Designing a nanobody against a Kentron response regulator receiver domain

The target is a response regulator receiver domain-containing protein from unclassified Candidatus Kentron, possibly just one domain of it: MNNGERILVVDDDEGIVKEFKRALESEDYQVESAYSGEEAWEKYRQQQPVVVLTDYRMGGMSGIELAERIDKADPFTMVILATAFGDEENAVEAIHRHVFDYLRKPVDIDILIDTVKRAVTRANIYAKGKYAKGKNSSSG

The starting nanobody, numbered sequentially along its chain: QVQLQESGGGLVQAGGSLRLSCAVSGITFSDARMYWYRQAPGKQRELVAIIFMSGNAIYADSAKGRFTISRDNTKNTVYLQMDNLKPEDTAVYYCNADYFGVEYWGQGTQVTVSS

In silico complex, binder last:
């Protein structure tokens, strides 16, 4: 049962944003839209969504850079990366560190919905203080 | 008590195949991001593959094209299918789970590839 959690959808393709927003709103999420990494960062700071679903390659700030900024600002926000490109050599470490889950385009809508639900659940668990995001992997 | 138990290792001829399994208990498996690592004698442990909760996977360069990671959430098990094995694949293979930022490790299974 969803509690109307706020999701930010980020993609420079308006058609993709519309499709994802429609699917997630049908599941009773509050969905905000951004069409660049820079716009997404500003809306993130203003609206504090619990989940950010972002494209990787956008003009300007990439989805990976956005994920890094969000992770540093609030480790309880879950970032999902959707990408058409598989440049895994350049992104594997960043995806491992900053991204909750990784989706290949074209994205199956059922998989999208399941992934967002899992991210929301994990964000809610973090907010209740049961687990600390990333602490064990960063201890040296 | 969280447990990760690898199996499926052994001795195999070069060019052959093995399928490793890692059975996981003590956590909600579908919420864990799963990894395979390996460590050859005298070498540092290295990443082989990652499979996310969505089922999407990424691979280290050494594994691309020859190894396939998969998961079965109904059996709480992650697999590594290793094809076209080479002597340099000889190592102890470790299963690793990242569950809400906490890592759990298996004890490893030996894979030995002979010419």
């Amino acid at each position: 049962m969803n509690n109307g959690e706020r999701i930010l959808v980020v993609d420079d393709d308006e058609g993709i944003v519309k499709e994802f927003k429609r699917a997630l709103e049908s599941e009773d999420y509050q969905v905000e839209s951004a069409y660049s990494g820079e716009e997404a960062w500003e809306k993130y700071r203003q609206q504090q969504p619990v989940v950010v679903l972002t494209d990787y390659r956008m003009g300007g700030m990439s989805g990976i850079e956005l994920a890094e900024r969000i992770d540093k600002a609030d480790p309880f926000t879950m970032v999902i990366l959707a990408t058409a490109f598989g440049d895994e050599e350049n992104a594997v470490e960043a995806i491992h560190r900053h991204v909750f889950d990784y989706l290949r385009k074209p994205v199956d809508i059922d998989i999208l919905i399941d992934t967002v639900k899992r991210a929301v659940t994990r964000a809610n668990i973090y907010a209740k203080g049961k687990y600390a995001k990333g602490k064990n992997s960063s201890s040296g | 008590q969280v447990q990760l138990q690898e199996s499926g290792g052994g001795l195999v001829q070069a060019g052959g195949s093995l399928r490793l399994s890692c059975a996981v208990s003590g956590i909600t498996f579908s919420d864990a991001r799963m990894y395979w690592y390996r460590q050859a004698p005298g070498k540092q442990r290295e990443l082989v593959a990652i499979i996310f909760m969505s089922g999407n996977a990424i691979y280290a360069d050494s594994a691309k094209g020859r190894f396939t990671i998969s998961r079965d959430n109904t059996k709480n098990t992650v697999y590594l299918q290793m094809d076209n094995l080479k002597p340099e694949d000889t190592a102890v293979y470790y299963c690793n789970a990242d569950y809400f930022g906490v890592e759990y490790w298996g004890q490893g299974t030996q894979v030995t590839v002979s010419s």

Every structure and outcome here comes from computation, with nothing measured at the bench.

Problem. The first trial makes Asp98Ser in the nanobody's CDR3, where the aspartate has no lasting contact with the target. Can such a mutation matter?

Solution. It is predicted to strengthen binding, and the variant becomes the parent sequence. Ser98 makes no lasting contact either, but backbone hydrogen bonds appear from nanobody Ala57 to target Arg104 and from nanobody Gly101 to target Tyr126. Any benefit is probably indirect, perhaps through how the loop settles.

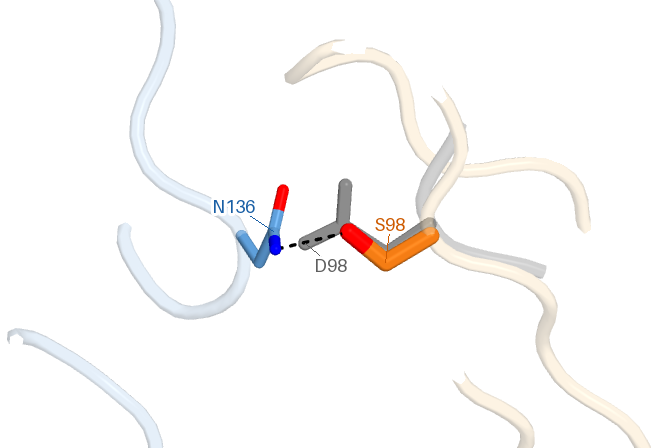
Asp98Ser near target Asn136, with the old side chain gray, the new one orange and the target's residues blue. In every panel, a dashed line is a polar contact in that particular model; a bond that most other predictions lack is treated as absent in the text.

Problem. Asp31, in CDR1, forms a salt bridge with target Arg118 and a backbone hydrogen bond to target Arg122. What does Asp31Arg do?

Solution. The calculation strongly disfavors it, and the parent sequence stays. No reliable pose emerges. Reversing the charge beside these arginines probably turns attraction into repulsion.

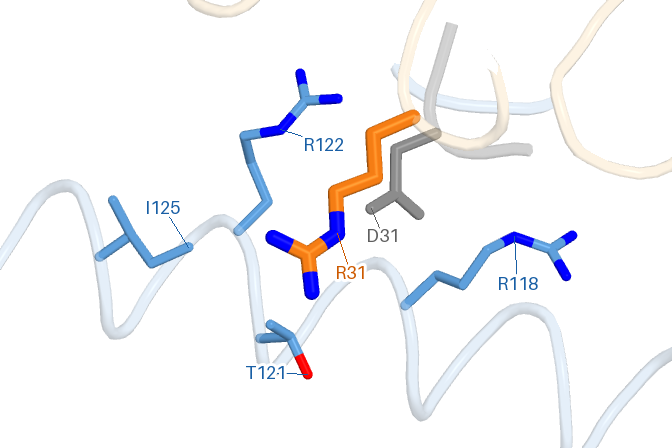
Asp31Arg with target Arg118, Thr121, Arg122 and Ile125.

Problem. Gly101, in CDR3, hydrogen-bonds to target Tyr126 through its backbone. How does Gly101Arg fare?

Solution. This mutation is computed to be favorable and is carried forward. Arg101 packs against target Pro75 and Tyr126 and hydrogen-bonds to the Pro75 backbone. Its long side chain, with a polar tip, seems to reach surface that glycine cannot.

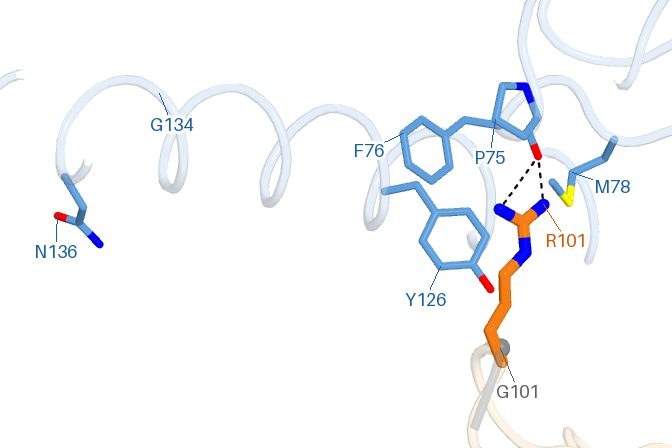
Gly101Arg with target Pro75, Phe76, Met78 and Tyr126.

Problem. The nanobody's Phe100, also in CDR3, rests against target Arg122, Ile125 and Tyr126. What follows from Phe100Glu?

Solution. Binding is predicted to weaken, so phenylalanine stays. Glu100 packs only against Arg122, without a salt bridge, and nanobody Asn56 shifts its hydrogen bond from the backbone of target Tyr102 to that of Arg104. Glutamate probably cannot replace the ring's nonpolar packing on this helix.

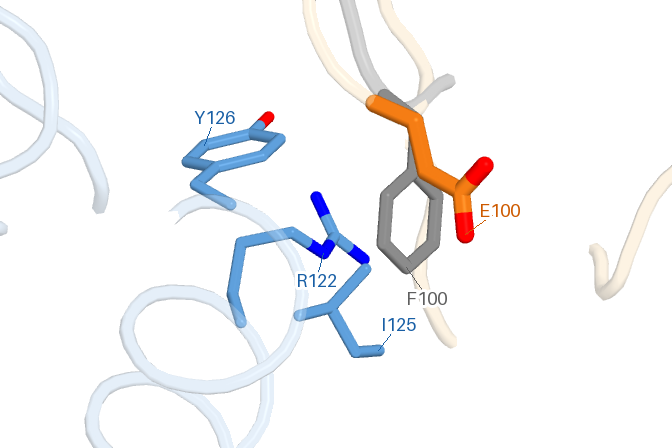
Phe100Glu with target Arg122, Ile125 and Tyr126.

Problem. The next trial combines Ser30Asp, Asn56Ala and Val102Lys. Ser30, in CDR1, grazes target Arg118. Asn56, in CDR2, packs against target Tyr102 and Leu103 and hydrogen-bonds to the Tyr102 backbone. The nanobody's Val102, in CDR3, has no persistent contact. What is the net effect?

Solution. The set is favored by the calculation and becomes the parent sequence. Asp30 still only grazes Arg118, Ala56 keeps just the Tyr102 packing, and Lys102 finds no steady partner. Framework Asp61 no longer sits close to the similarly charged target Glu89, which may help. No single mutation can be credited.

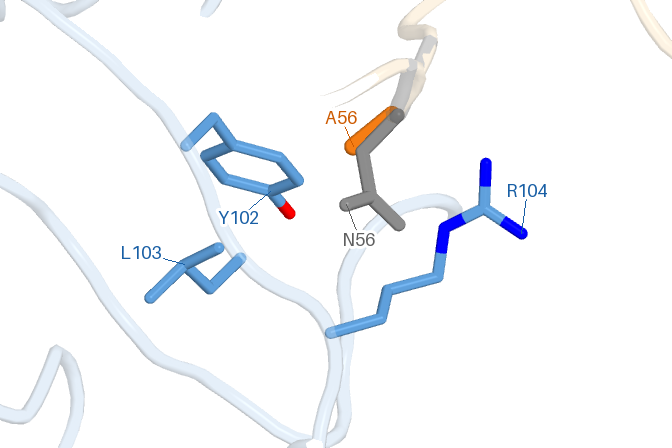
Asn56Ala with target Tyr102, Leu103 and Arg104.

Problem. Ala56 now lies against target Tyr102. How does Ala56Lys compare?

Solution. It is computed to be highly unfavorable, and alanine is kept. The model cannot place this variant reliably. Alanine and asparagine both fit here, so lysine may be too long, or its charge unwelcome near target Arg104.

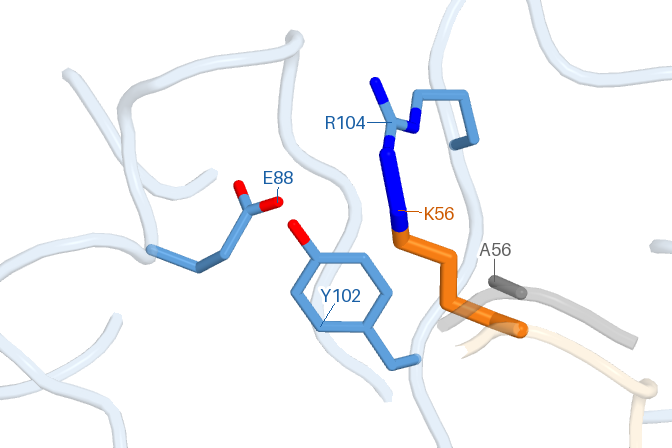
Ala56Lys with target Glu88, Tyr102 and Arg104.

Problem. Phe52, in CDR2, packs against target Ile95, Asp101 and Tyr102. What happens with Phe52Met?

Solution. The mutation is predicted to weaken binding sharply and is dropped. Met52 touches the same residues, while nanobody Asp61 again approaches target Glu89. The contacts hardly explain so large a loss, though a flat, rigid ring may fill this site better than a flexible chain.

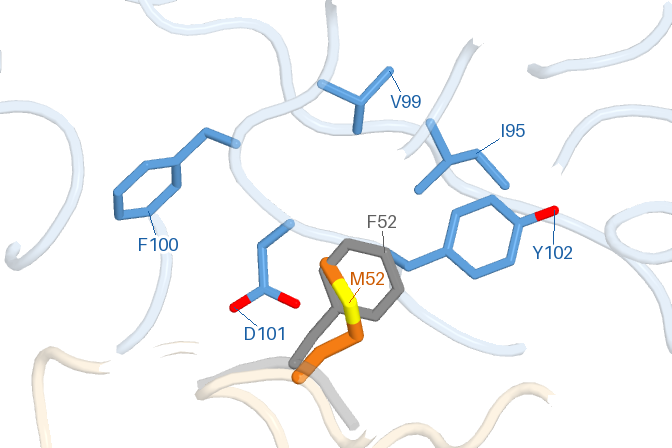
Phe52Met with target Ile95, Val99, Phe100, Asp101 and Tyr102.

Problem. Asp31 still pairs with target Arg118 and bonds through its backbone to target Arg122. What does Asp31Phe bring?

Solution. It is heavily disfavored by the calculation, leaving the parent sequence unchanged. Phe31 keeps the backbone bond and packs against target Arg118 and Thr121, but the salt bridge is gone, as is the hydrogen bond from nanobody Tyr35 to target His96. Added packing seems a poor substitute for charge pairing.

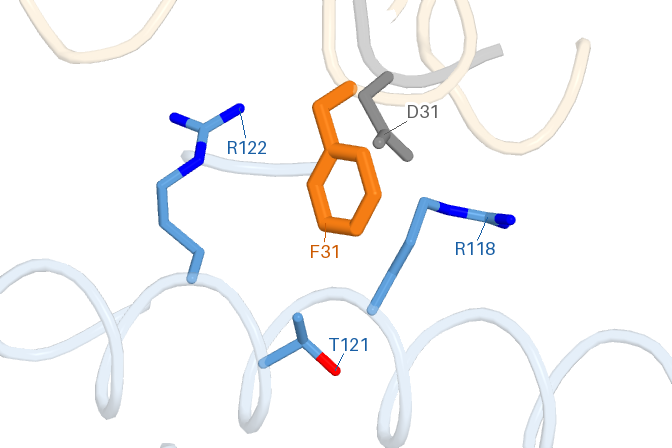
Asp31Phe with target Arg118, Thr121 and Arg122.

Problem. How does Asp31Ser fare at that same position, where aspartate engages target Arg118 and Arg122?

Solution. Serine is computed to be unfavorable, though less so than arginine or phenylalanine, and Asp31 stays. The backbone bond to Arg122 survives without the salt bridge. Together these variants suggest that the negative charge matters, and that bulk or positive charge adds a further cost.

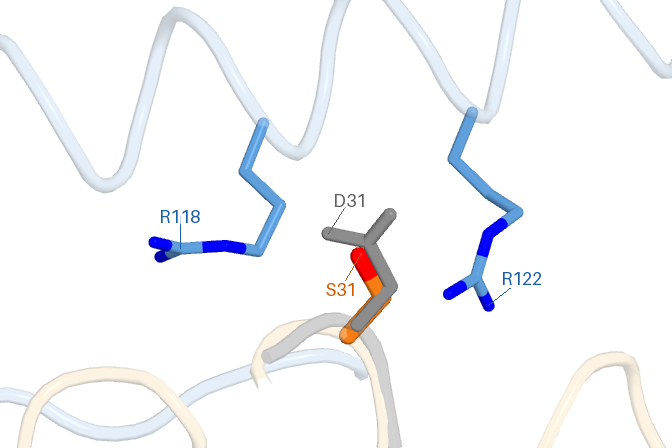
Asp31Ser with target Arg118 and Arg122.

Problem. This trial makes Ile50Tyr, Ser54Leu and Ala57Tyr in CDR2. Ile50 brushes target Val92 and His96. Ser54 hydrogen-bonds to target Asp101 and the Tyr102 backbone, and the Ala57 backbone bonds to target Arg104. What is the result?

Solution. The combination is predicted to weaken binding greatly and is discarded. No dependable pose is found. Leucine lacks serine's hydroxyl, and the larger side chains may crowd the target's strand, but their effects cannot be separated.

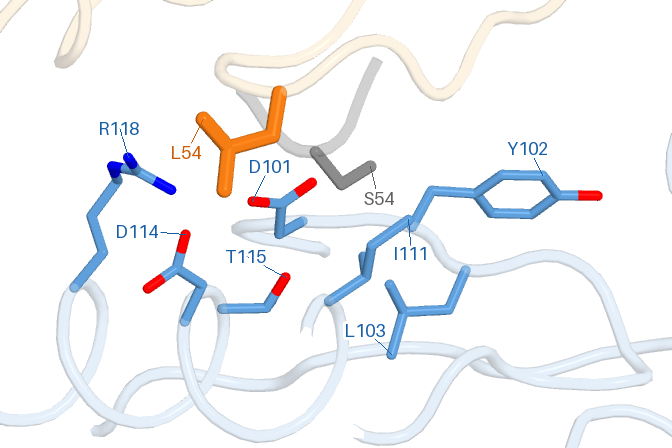
Ser54Leu, overlaid on the parent sequence's pose, with target Asp101, Tyr102 and Leu103.

Problem. Tyr35, in CDR1, packs against and hydrogen-bonds to target His96. In CDR2, Phe52 contacts target Ile95, Asp101 and Tyr102, while Tyr59 just skims target Val92. What do Tyr35Asn, Phe52Glu and Tyr59Asp do together?

Solution. The calculation strongly disfavors them, and none is kept. The variant has no trustworthy placement. Losing aromatic packing and putting an acid near target Asp101 are plausible causes, although neither is isolated.

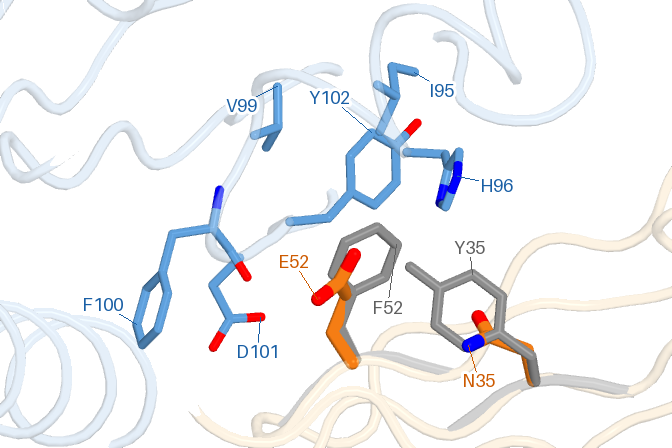
Phe52Glu and Tyr35Asn, overlaid on the parent sequence's pose, with target Ile95, His96, Asp101 and Tyr102.

Problem. Arg33, in CDR1, hydrogen-bonds to the backbone of target His96, Val99 and Phe100. What is the effect of Arg33Ile?

Solution. It is computed to be very unfavorable, so arginine remains. Ile33 makes only glancing contact with target Phe100. Nanobody Ser54 loses a hydrogen bond to target Asp101, and nanobody Ile58 leaves target Ile95. New bonds elsewhere, including a salt bridge from nanobody Arg101 to target Asp71, do not compensate. Arginine probably anchors backbone carbonyls that a nonpolar side chain cannot satisfy.

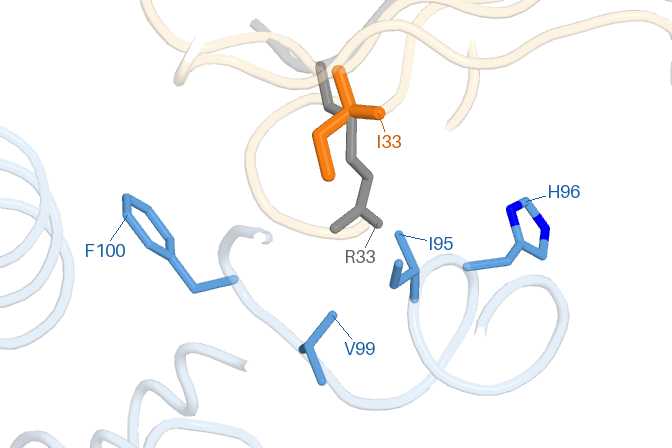
Arg33Ile with target Ile95, His96, Val99 and Phe100.

Problem. Arg101 packs against and hydrogen-bonds to both target Pro75 and Tyr126. How does Arg101Trp compare?

Solution. Predicted binding weakens markedly, and the parent sequence stands. Trp101 packs against target Met78 and Tyr126 but loses Pro75 and the hydrogen bonds. In the framework, Lys64 gains a salt bridge with target Glu89 while Asp61 moves near that same acid. Arginine's advantage seems to lie in reach and hydrogen bonding more than in size.

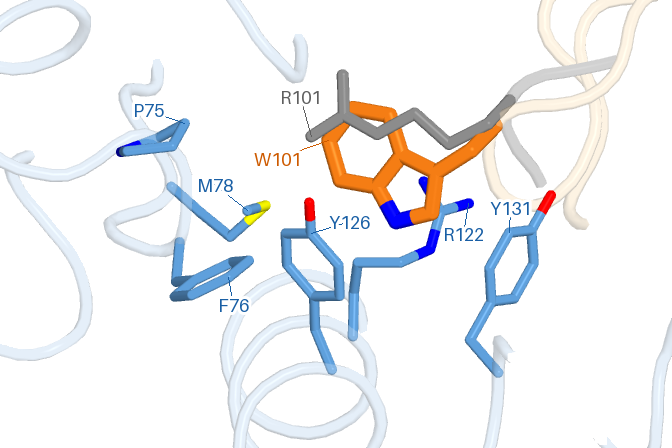
Arg101Trp with target Pro75, Met78 and Tyr126.

Problem. Asp30 lightly touches target Arg118, nanobody Phe100 packs against target Arg122, Ile125 and Tyr126, and Arg101 holds target Pro75 and Tyr126. What comes of Asp30Leu, Phe100Tyr and Arg101Gly together?

Solution. This set is strongly disfavored by the calculation and is set aside. Leu30 gains a backbone hydrogen bond to target Arg118, Tyr100 trades target Tyr126 for Tyr131, and Gly101 only brushes target Tyr126, Ala132 and Gly134. Undoing the earlier Gly101Arg gain probably contributes, but the other mutations may share the cost.

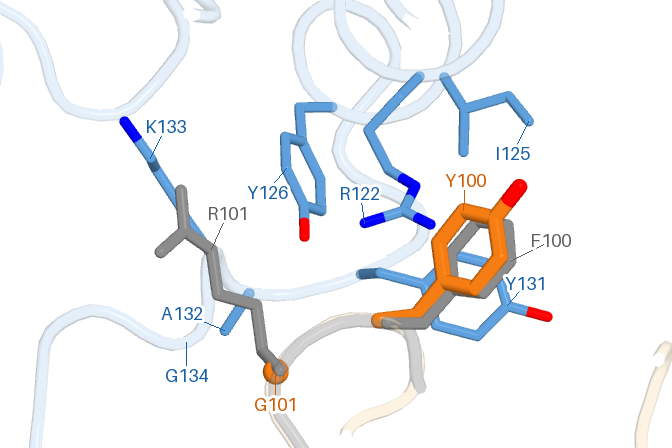
Phe100Tyr and Arg101Gly with target Arg122, Ile125, Tyr126 and Tyr131.

Problem. Asp30 sits at the edge of target Arg118, scarcely in contact. What does Asp30Gln do?

Solution. It is computed to be roughly neutral, and the parent sequence is retained. Gln30 is equally peripheral, while nanobody Arg101 adds packing against target Phe76. Charge appears to matter much less at position 30 than at 31.

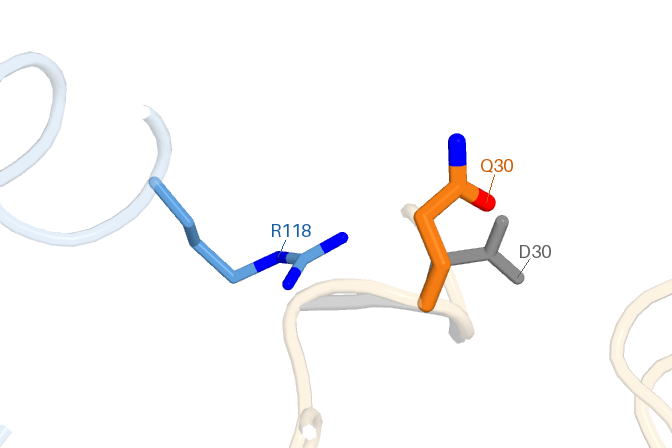
Asp30Gln with target Arg118.

The best design overall carries Ser30Asp, Asn56Ala, Asp98Ser, Gly101Arg and Val102Lys. It is predicted to bind far more strongly than the starting nanobody, with a confidently modelled interface.

Its sequence is: QVQLQESGGGLVQAGGSLRLSCAVSGITFDDARMYWYRQAPGKQRELVAIIFMSGAAIYADSAKGRFTISRDNTKNTVYLQMDNLKPEDTAVYYCNASYFRKEYWGQGTQVTVSS

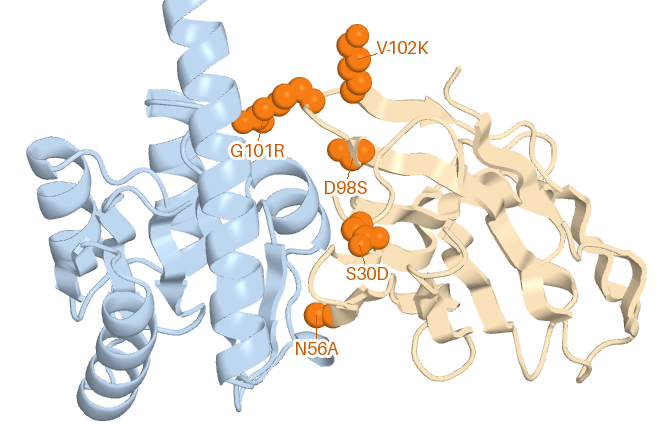
The final complex, with the target pale blue, the nanobody pale orange and the side chains that differ from the start shown as orange spheres.

What does this target want from a binder? In CDR1, the predictions favor aspartate at 31 to pair with target Arg118, and arginine at 33 to bond with the target backbone at His96, Val99 and Phe100. In CDR2, they favor phenylalanine at 52 against target Ile95 and Tyr102, and a short side chain at 56. In CDR3, they favor phenylalanine at 100 against the helix bearing target Arg122, Ile125 and Tyr126, with arginine at 101 reaching target Pro75. The modelled interface also rests on nanobody Tyr35, Met53, Ser54, Ile58 and the Ala57 backbone, though none was tested alone.

The predictions argue against removing or reversing the charge at 31, putting lysine at 56 or glutamate at 100, and swapping the ring at 52 for methionine. They also disfavor hydrophobic replacements for Arg33 and Arg101, whose hydrogen bonds to the target backbone seem hard to replace.